Target, a bacterial MmcQ/YjbR family DNA-binding protein: MDLERARRFALSLPEAAEAPHFNYTSFRVAGKIFATAPPEGTHLHVFVDEEQREAALAIEPGFLEKLHWGKQVLGLRVTLAKAKPKFVESLLRQAWARKAPKRLL

Starting minibinder: SAEDLKEEMGILLTTMYGLVEEPMDEVAREVDQRQKEQGGPITFDLEEIRRAAASAPREDREELERMLRELERLQERYLRALAAQ

In silico complex, binder last:
């Protein structure tokens, strides 16, 4: 899949918005980031919790890797060229739901 | 909340990692060691991160400095939020 498809799906989620995050693109709900994209357009960073992350890595290790700094794991790094679109869209919905106000759930 | 601020700092650090990899590994190791030895909240030595940023290509240094200033603001808010609990 490509970044434009991921972008369209992220922005289809209730009250989702796109904004700059330094040189990255960010996707936000209620001002809180649930995903980012580096400027090259080749990867997507999706901020899911540990349970969601481990389940996804067990199913699709071919296009997912842990996104971390040091030993702290924040989410998943998606290789878009290899990614299954519906799987990534499910991850985006999960990340969005972690940040969405309760009234949207 | 303190948890939201901690996550925002983490996200920012993953963004900085994309521009300055090896020096940020050293910073991450120092943070981990301090936490293991002392416990308590995660804290960042901004001077260490600034030194890591200085090793970056010149075109990235302004962006890294903006990230560093934001990280400083987030850490101040995070520590304040913890003290208020």

The binder's first helix runs across a nonpolar target surface formed by Ile33, Phe47, Leu67, Trp69 and Leu74, with the target's Lys32, Arg98 and Lys99 near its acidic start. Binder helix 2 and the following loop also meet target Trp69, while helix 4 lies against target Phe22.

All structures and outcomes here are computed at the interface, not measured. Each mutant is built on and compared with the template, the best design up to that point. Mutations always refer to the binder.

## Mutant 1

In Gly10→Leu + Val27→Leu + Asp32→Leu + Thr43→Ile, Gly10 originally grazes target Trp69 and Leu74, Asp32 grazes Lys71 and Gln72, and the other two have no steady partner. The modelled interaction gets weaker. Leu10 packs against target Trp69 and Leu74, but binder Thr14 and Tyr17 lose Trp69, which may offset that gain.

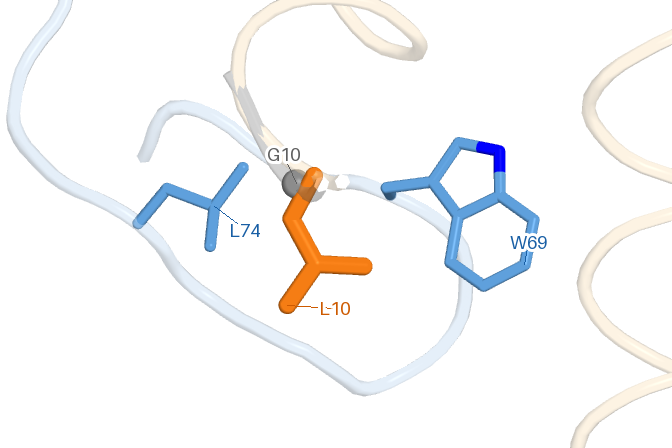
Gly10→Leu beside target Trp69 and Leu74, with the old residue gray, the new one orange and target residues blue. Dashes in these pictures mark polar contacts in a single prediction; the text follows the consensus of the predictions, so the two can differ.

## Mutant 2

Ile11→Thr + Leu13→Val + Asp32→Glu + Phe44→Met alters Ile11, which rests on target Ile33 and Phe47, two Trp69 contacts (Leu13 and Phe44), and the lightly engaged Asp32. It is predicted to bind much worse. Those packing partners remain, and Glu32 hydrogen-bonds to the target's Lys71 backbone. A small, polar threonine may cover Ile33 and Phe47 poorly.

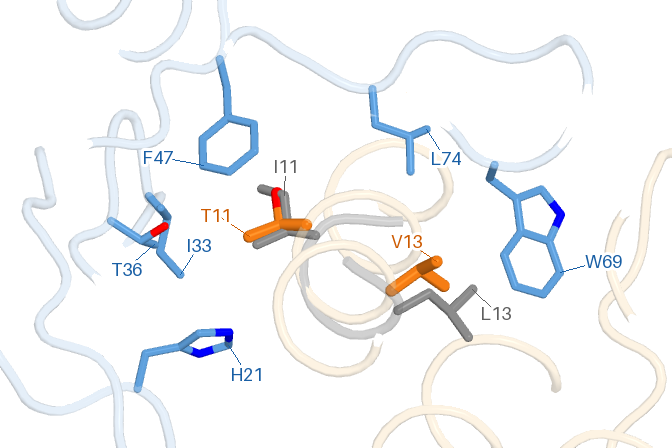
Ile11→Thr and Leu13→Val with target Ile33, Phe47, Trp69 and Leu74.

## Mutant 3

Leu13→Asp + Gly18→Asn + Glu63→Lys + Glu70→Leu replaces a contact with target Trp69, a faint one with Tyr24, and two with Phe22. Predicted binding falls sharply. The model cannot place this binder reliably; a charged aspartate against the tryptophan ring is one plausible cause.

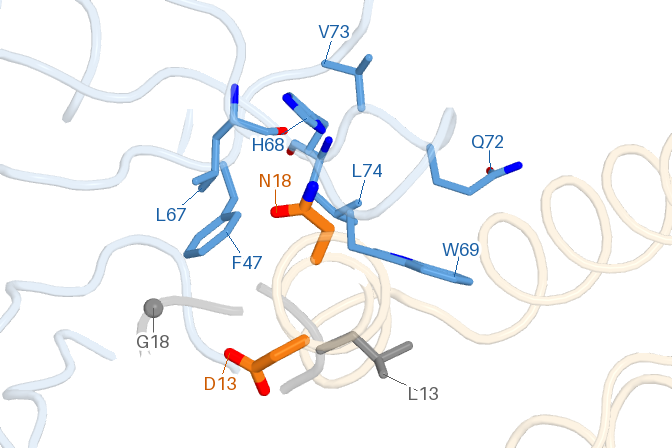
Gly18→Asn and Leu13→Asp, overlaid on the template's pose, with target Leu67, Trp69 and Leu74.

## Mutant 4

Thr14→Tyr + Phe44→Met changes two residues touching target Trp69, with Thr14 also meeting Leu67 and Leu74. The pair is predicted to diminish binding. Tyr14 reaches target His45 and His68 but leaves Trp69, and Met44 makes no steady contact. Tyrosine may be too bulky here, or the loss of the Phe44 ring may matter.

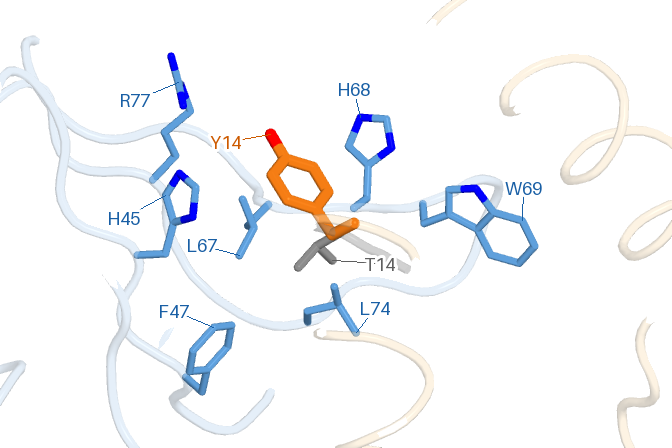
Thr14→Tyr among target His45, Leu67, His68, Trp69 and Leu74.

## Mutant 5

Ala28→Lys + Ile42→Glu + Phe44→Met + Arg66→Thr affects three residues bordering target Trp69 (Ile42 only lightly) and one on Phe22. The modelled interaction becomes far weaker. Met44 and Thr66 keep their partners, while Lys28 and Glu42 find none, suggesting that these charges make poor surroundings for the tryptophan.

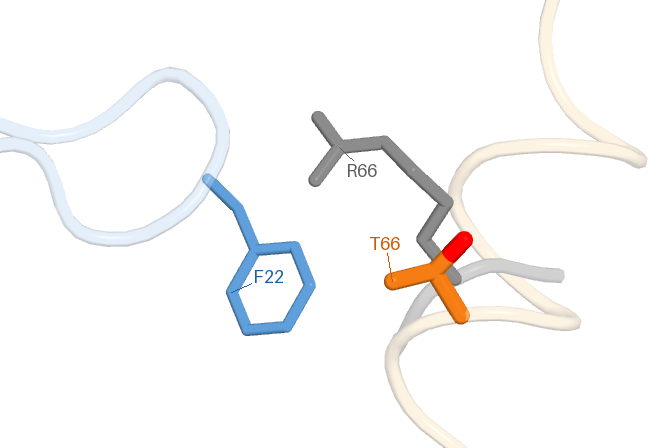
Arg66→Thr next to target Phe22.

## Mutant 6

In the template for Glu7→Pro + Arg66→Leu, Glu7 forms salt bridges with target Arg98 and Lys99, and Arg66 lies on Phe22. The combination is predicted to be very harmful, and no dependable binding mode emerges. Proline removes the charge and lacks a backbone hydrogen-bond donor, so it may also distort helix 1.

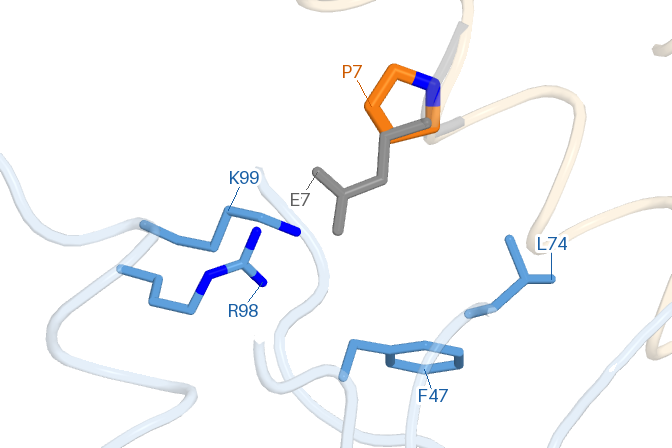
Glu7→Pro near target Arg98 and Lys99.

## Mutant 7

Ala28→Glu + Arg66→Asn substitutes residues that contact target Trp69 and Phe22, respectively. In the model it scores below the template. Both contacts survive, and Glu28 hydrogen-bonds to the target's Gly70 backbone. However, binder Thr14 loses Trp69 and Leu74, and Tyr17 loses Trp69, so the new bond may come at the expense of helix 1 packing.

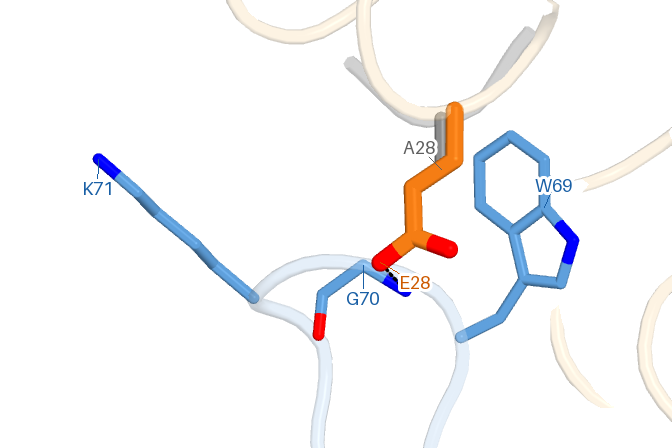
Ala28→Glu with target Trp69, Gly70 and Lys71.

## Mutant 8

Glu7→Asn + Asp32→Ser removes two acids, one paired with target Arg98 and Lys99, the other just brushing Lys71 and Gln72. Binding is predicted to be much worse. Asn7 only skims Lys99, and Ser32 has no steady partner. With no proline involved this time, the lost salt bridges are the likeliest explanation.

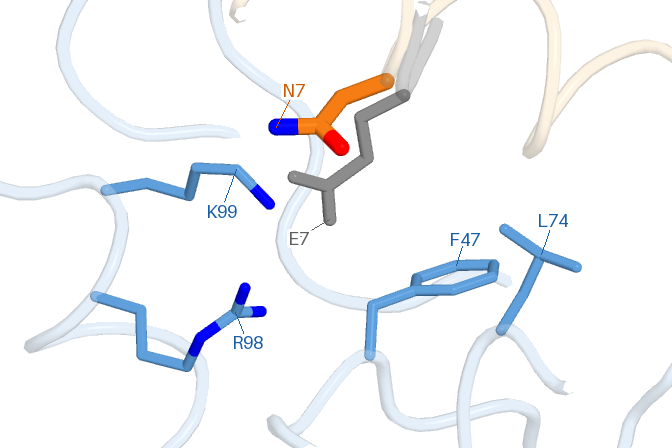
Glu7→Asn facing target Arg98 and Lys99.

## Mutant 9

Ile11→His + Asp32→Gln + Lys36→Leu + Arg66→Leu alters the contacts with target Ile33, Phe47 and Phe22, along with two residues near Lys71, including the like-charged Lys36. The mutant scores far below the template in the prediction. His11 and Leu66 keep their partners, and the charge clash disappears. Histidine's polar ring may suit the nonpolar patch less well than isoleucine.

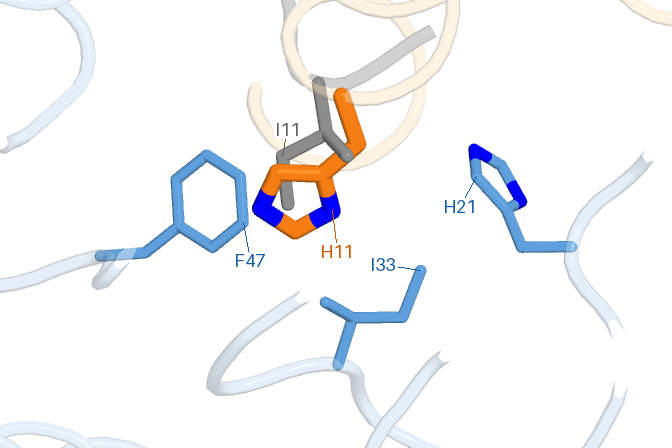
Ile11→His with target His21, Ile33 and Phe47.

## Mutant 10

Ile11→Met + Val31→Ile + Glu63→Val + Arg66→Tyr changes the residue on target Ile33 and Phe47, a marginal Trp69 contact, and two Phe22 contacts. The set is predicted to diminish binding greatly. The binder's placement becomes uncertain, so contacts offer no explanation. Methionine is nonpolar, which hints that shape also matters at position 11.

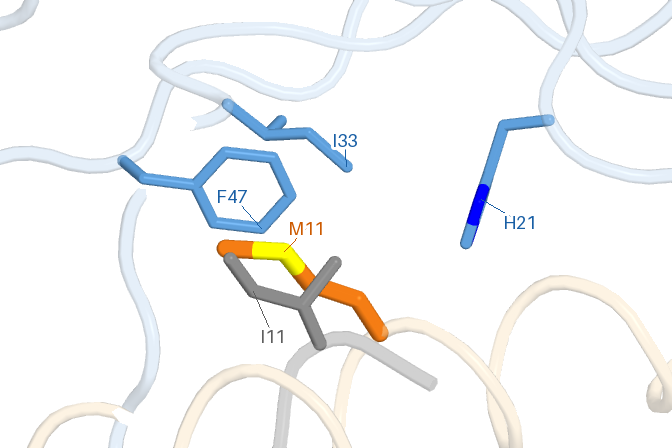
Ile11→Met beside target His21, Ile33 and Phe47.

## Mutant 11

Leu13→Val + Thr14→Ile changes neighbours that both touch target Trp69, with Thr14 also on Leu67 and Leu74. The modelled interaction gets stronger, and this mutant becomes the template. Both positions keep their partners, Ile14 adds target His68, and binder Ile11 gains His21. Isoleucine retains threonine's branching without its hydroxyl, which probably suits this nonpolar surface.

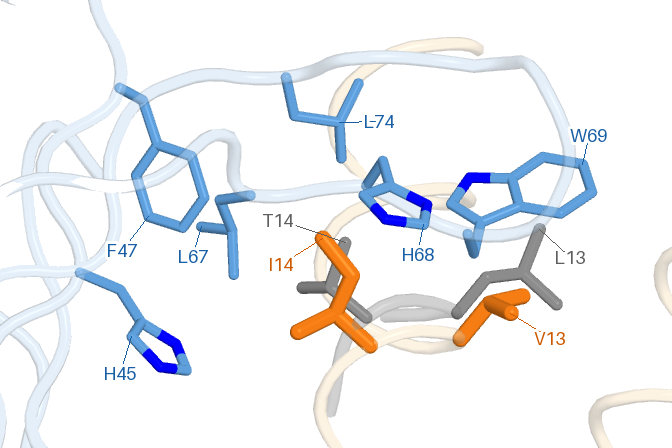
Thr14→Ile and Leu13→Val with target Leu67, His68, Trp69 and Leu74.

## Mutant 12

Val13→Leu + Asp32→Tyr replaces a contact with target Trp69 and an aspartate that now hydrogen-bonds to the Lys71 backbone. The pair is predicted to be harmful. Leu13 stays on Trp69, but Tyr32 hardly reaches Lys71, and binder Ile42 loses Trp69 and Gln72. The missing hydrogen bond may loosen this edge of the interface.

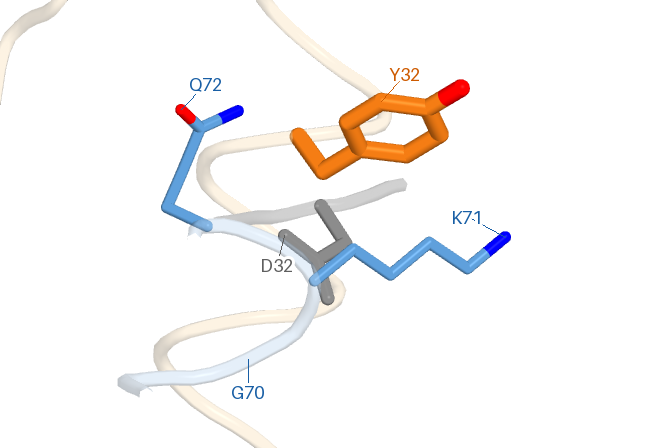
Asp32→Tyr near target Gly70, Lys71 and Gln72.

## Mutant 13

Val13→Ile + Ala28→Tyr + Phe44→Thr + Glu63→Tyr alters three residues on target Trp69 and one on Phe22 and Asn23. The modelled interaction weakens greatly. Ile13 holds its contact and Tyr63 packs on both partners, but Tyr28 shifts to target Gly70 and Thr44 scarcely meets Trp69. Binder Ile14 and Val31 also lose the tryptophan, suggesting a disrupted pocket around it.

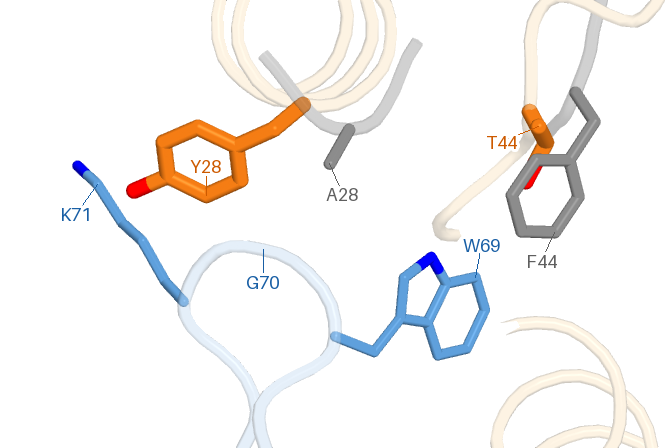
Ala28→Tyr and Phe44→Thr around target Trp69, Gly70 and Lys71.

## Mutant 14

In Val13→Leu + Ile14→Ala, both original residues touch target Trp69, and Ile14 also covers Leu67, His68 and Leu74. This mutant is predicted to bind worse. Leu13 keeps Trp69, whereas Ala14 only grazes target Tyr24 and Leu74. Alanine is probably too small to fill the space.

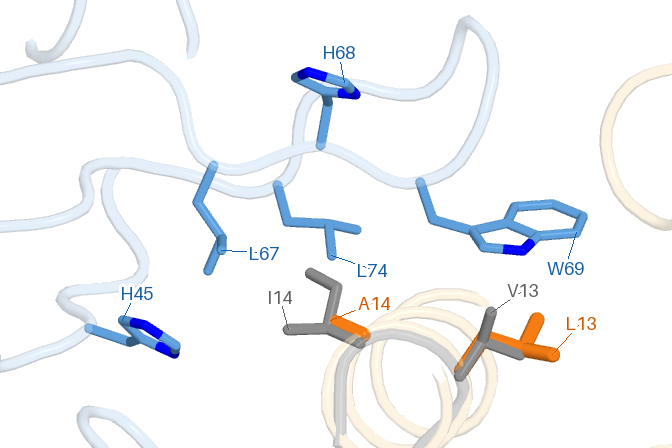
Ile14→Ala and Val13→Leu with target Leu67, His68, Trp69 and Leu74.

## Mutant 15

Val13→Leu + Glu70→Arg changes one residue on target Trp69 and one on Phe22. The computed interface scores below the template's. Both contacts persist, and binder Lys36 again approaches the like-charged target Lys71, but the contacts do not clearly explain the decline.

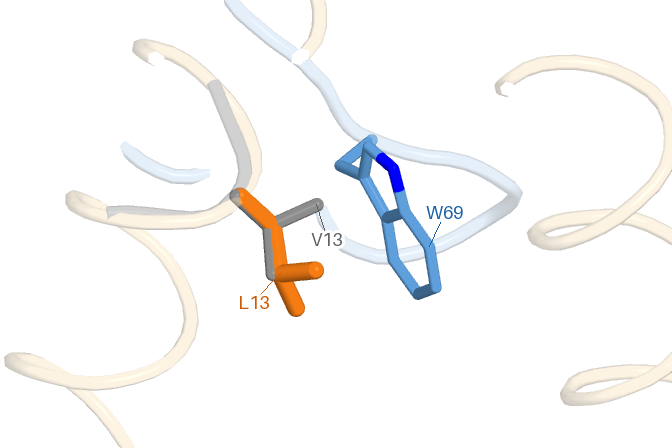
Val13→Leu against target Trp69.

## Mutant 16

Leu12→Arg + Leu19→Thr replaces leucines that pack against target Phe22 and brush Asn23, respectively. A large loss of binding is predicted, with no trustworthy placement of the binder. A long, charged arginine may fit poorly where leucine meets the aromatic ring.

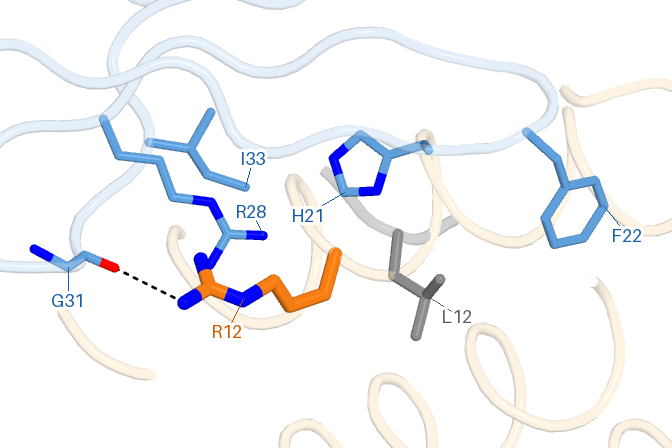
Leu12→Arg near target His21, Phe22 and Arg28.

## Mutant 17

Leu12→Ile + Val13→Leu + Tyr17→Ser + Glu70→Ala alters two contacts with target Phe22 (Leu12 and Glu70), one with Trp69 (Val13), and Tyr17, which now lacks a steady partner. The set is predicted to boost binding and becomes the template. Ile12 and Leu13 keep their partners, while Ala70 largely withdraws. Ser17 hydrogen-bonds to target Trp69, and binder Met24 and Val27 join the packing there, although Ile14 and Ile42 leave it. The smaller serine may let the ring settle against helix 2, but no mutation is tested alone.

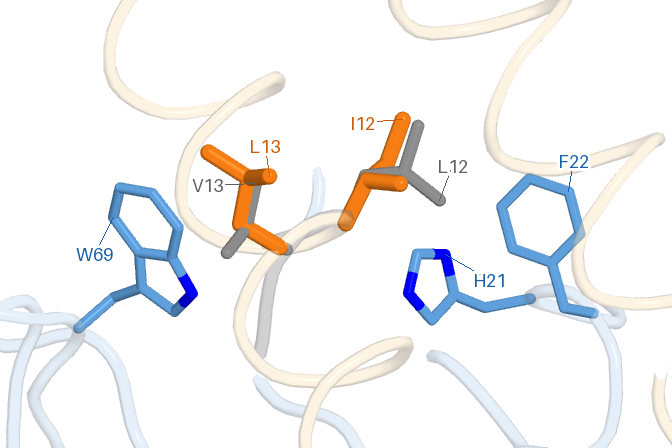
Leu12→Ile and Val13→Leu with target His21, Phe22 and Trp69.

## Mutant 18

Gly10→Leu + Glu63→Met replaces a glycine that skims target Gln72 and Leu74 and a glutamate on Phe22. The pair is predicted to be helpful and is retained. Leu10 packs against target Trp69, Gln72 and Leu74, and Met63 against Phe22 and Asn23. Added nonpolar contact at either site could be responsible. The decline in mutant 1, which also carried Leu10, may therefore reflect its other mutations or its different template.

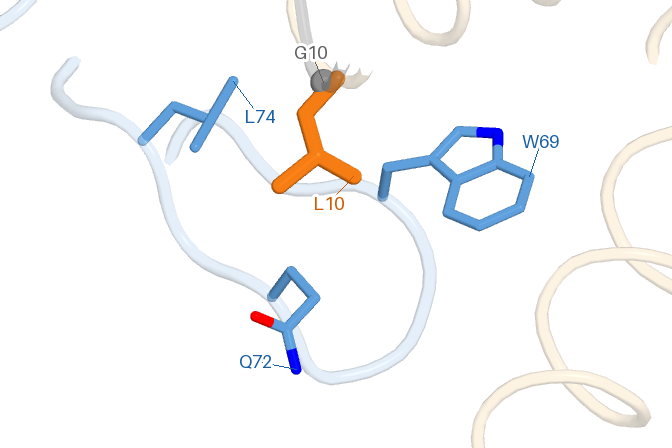
Gly10→Leu with target Trp69, Gln72 and Leu74.

## Final design and interface requirements

Mutant 18 is the best design overall, with a confidently modelled interface and far stronger predicted binding than the start. It carries Gly10→Leu + Leu12→Ile + Thr14→Ile + Tyr17→Ser + Glu63→Met + Glu70→Ala, with position 13 back to leucine.

Final sequence: SAEDLKEEMLIILITMSGLVEEPMDEVAREVDQRQKEQGGPITFDLEEIRRAAASAPREDREMLERMLRALERLQERYLRALAAQ

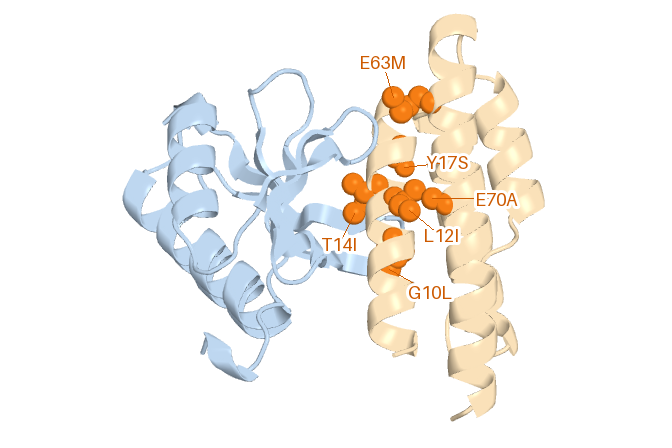
The final complex, with the target pale blue, the binder pale orange and side chains that differ from the start as orange spheres.

Because mutations always came in groups, individual preferences are inferences. The predictions favor a binder helix 1 anchored by acids, with Asp4 facing target Lys32 and Glu7 facing Arg98 and Lys99. Its nonpolar face needs Ile11 on target Ile33 and Phe47, and a medium-sized aliphatic residue such as Ile14 on Leu67, His68 and Leu74. Binder Thr15 supplies a hydrogen bond to target His21.

Target Trp69 appears best enclosed by binder Leu10, Leu13, Met24, Val27, Val31, Phe44 and a small Ala28, with Ser17 providing a hydrogen bond. Nearby, binder Asp32 bonds to the target's Lys71 backbone. Target Phe22 is served by the nonpolar Ile12, Met63 and Met67, together with Arg66.

The predictions disfavor losing the acid at binder position 7, placing charges at 12, 13 or 28, and using alanine or tyrosine at 14. Every mutant that replaces Ile11, Ala28, Asp32, Phe44 or Arg66 also scores below its template, so these are best kept.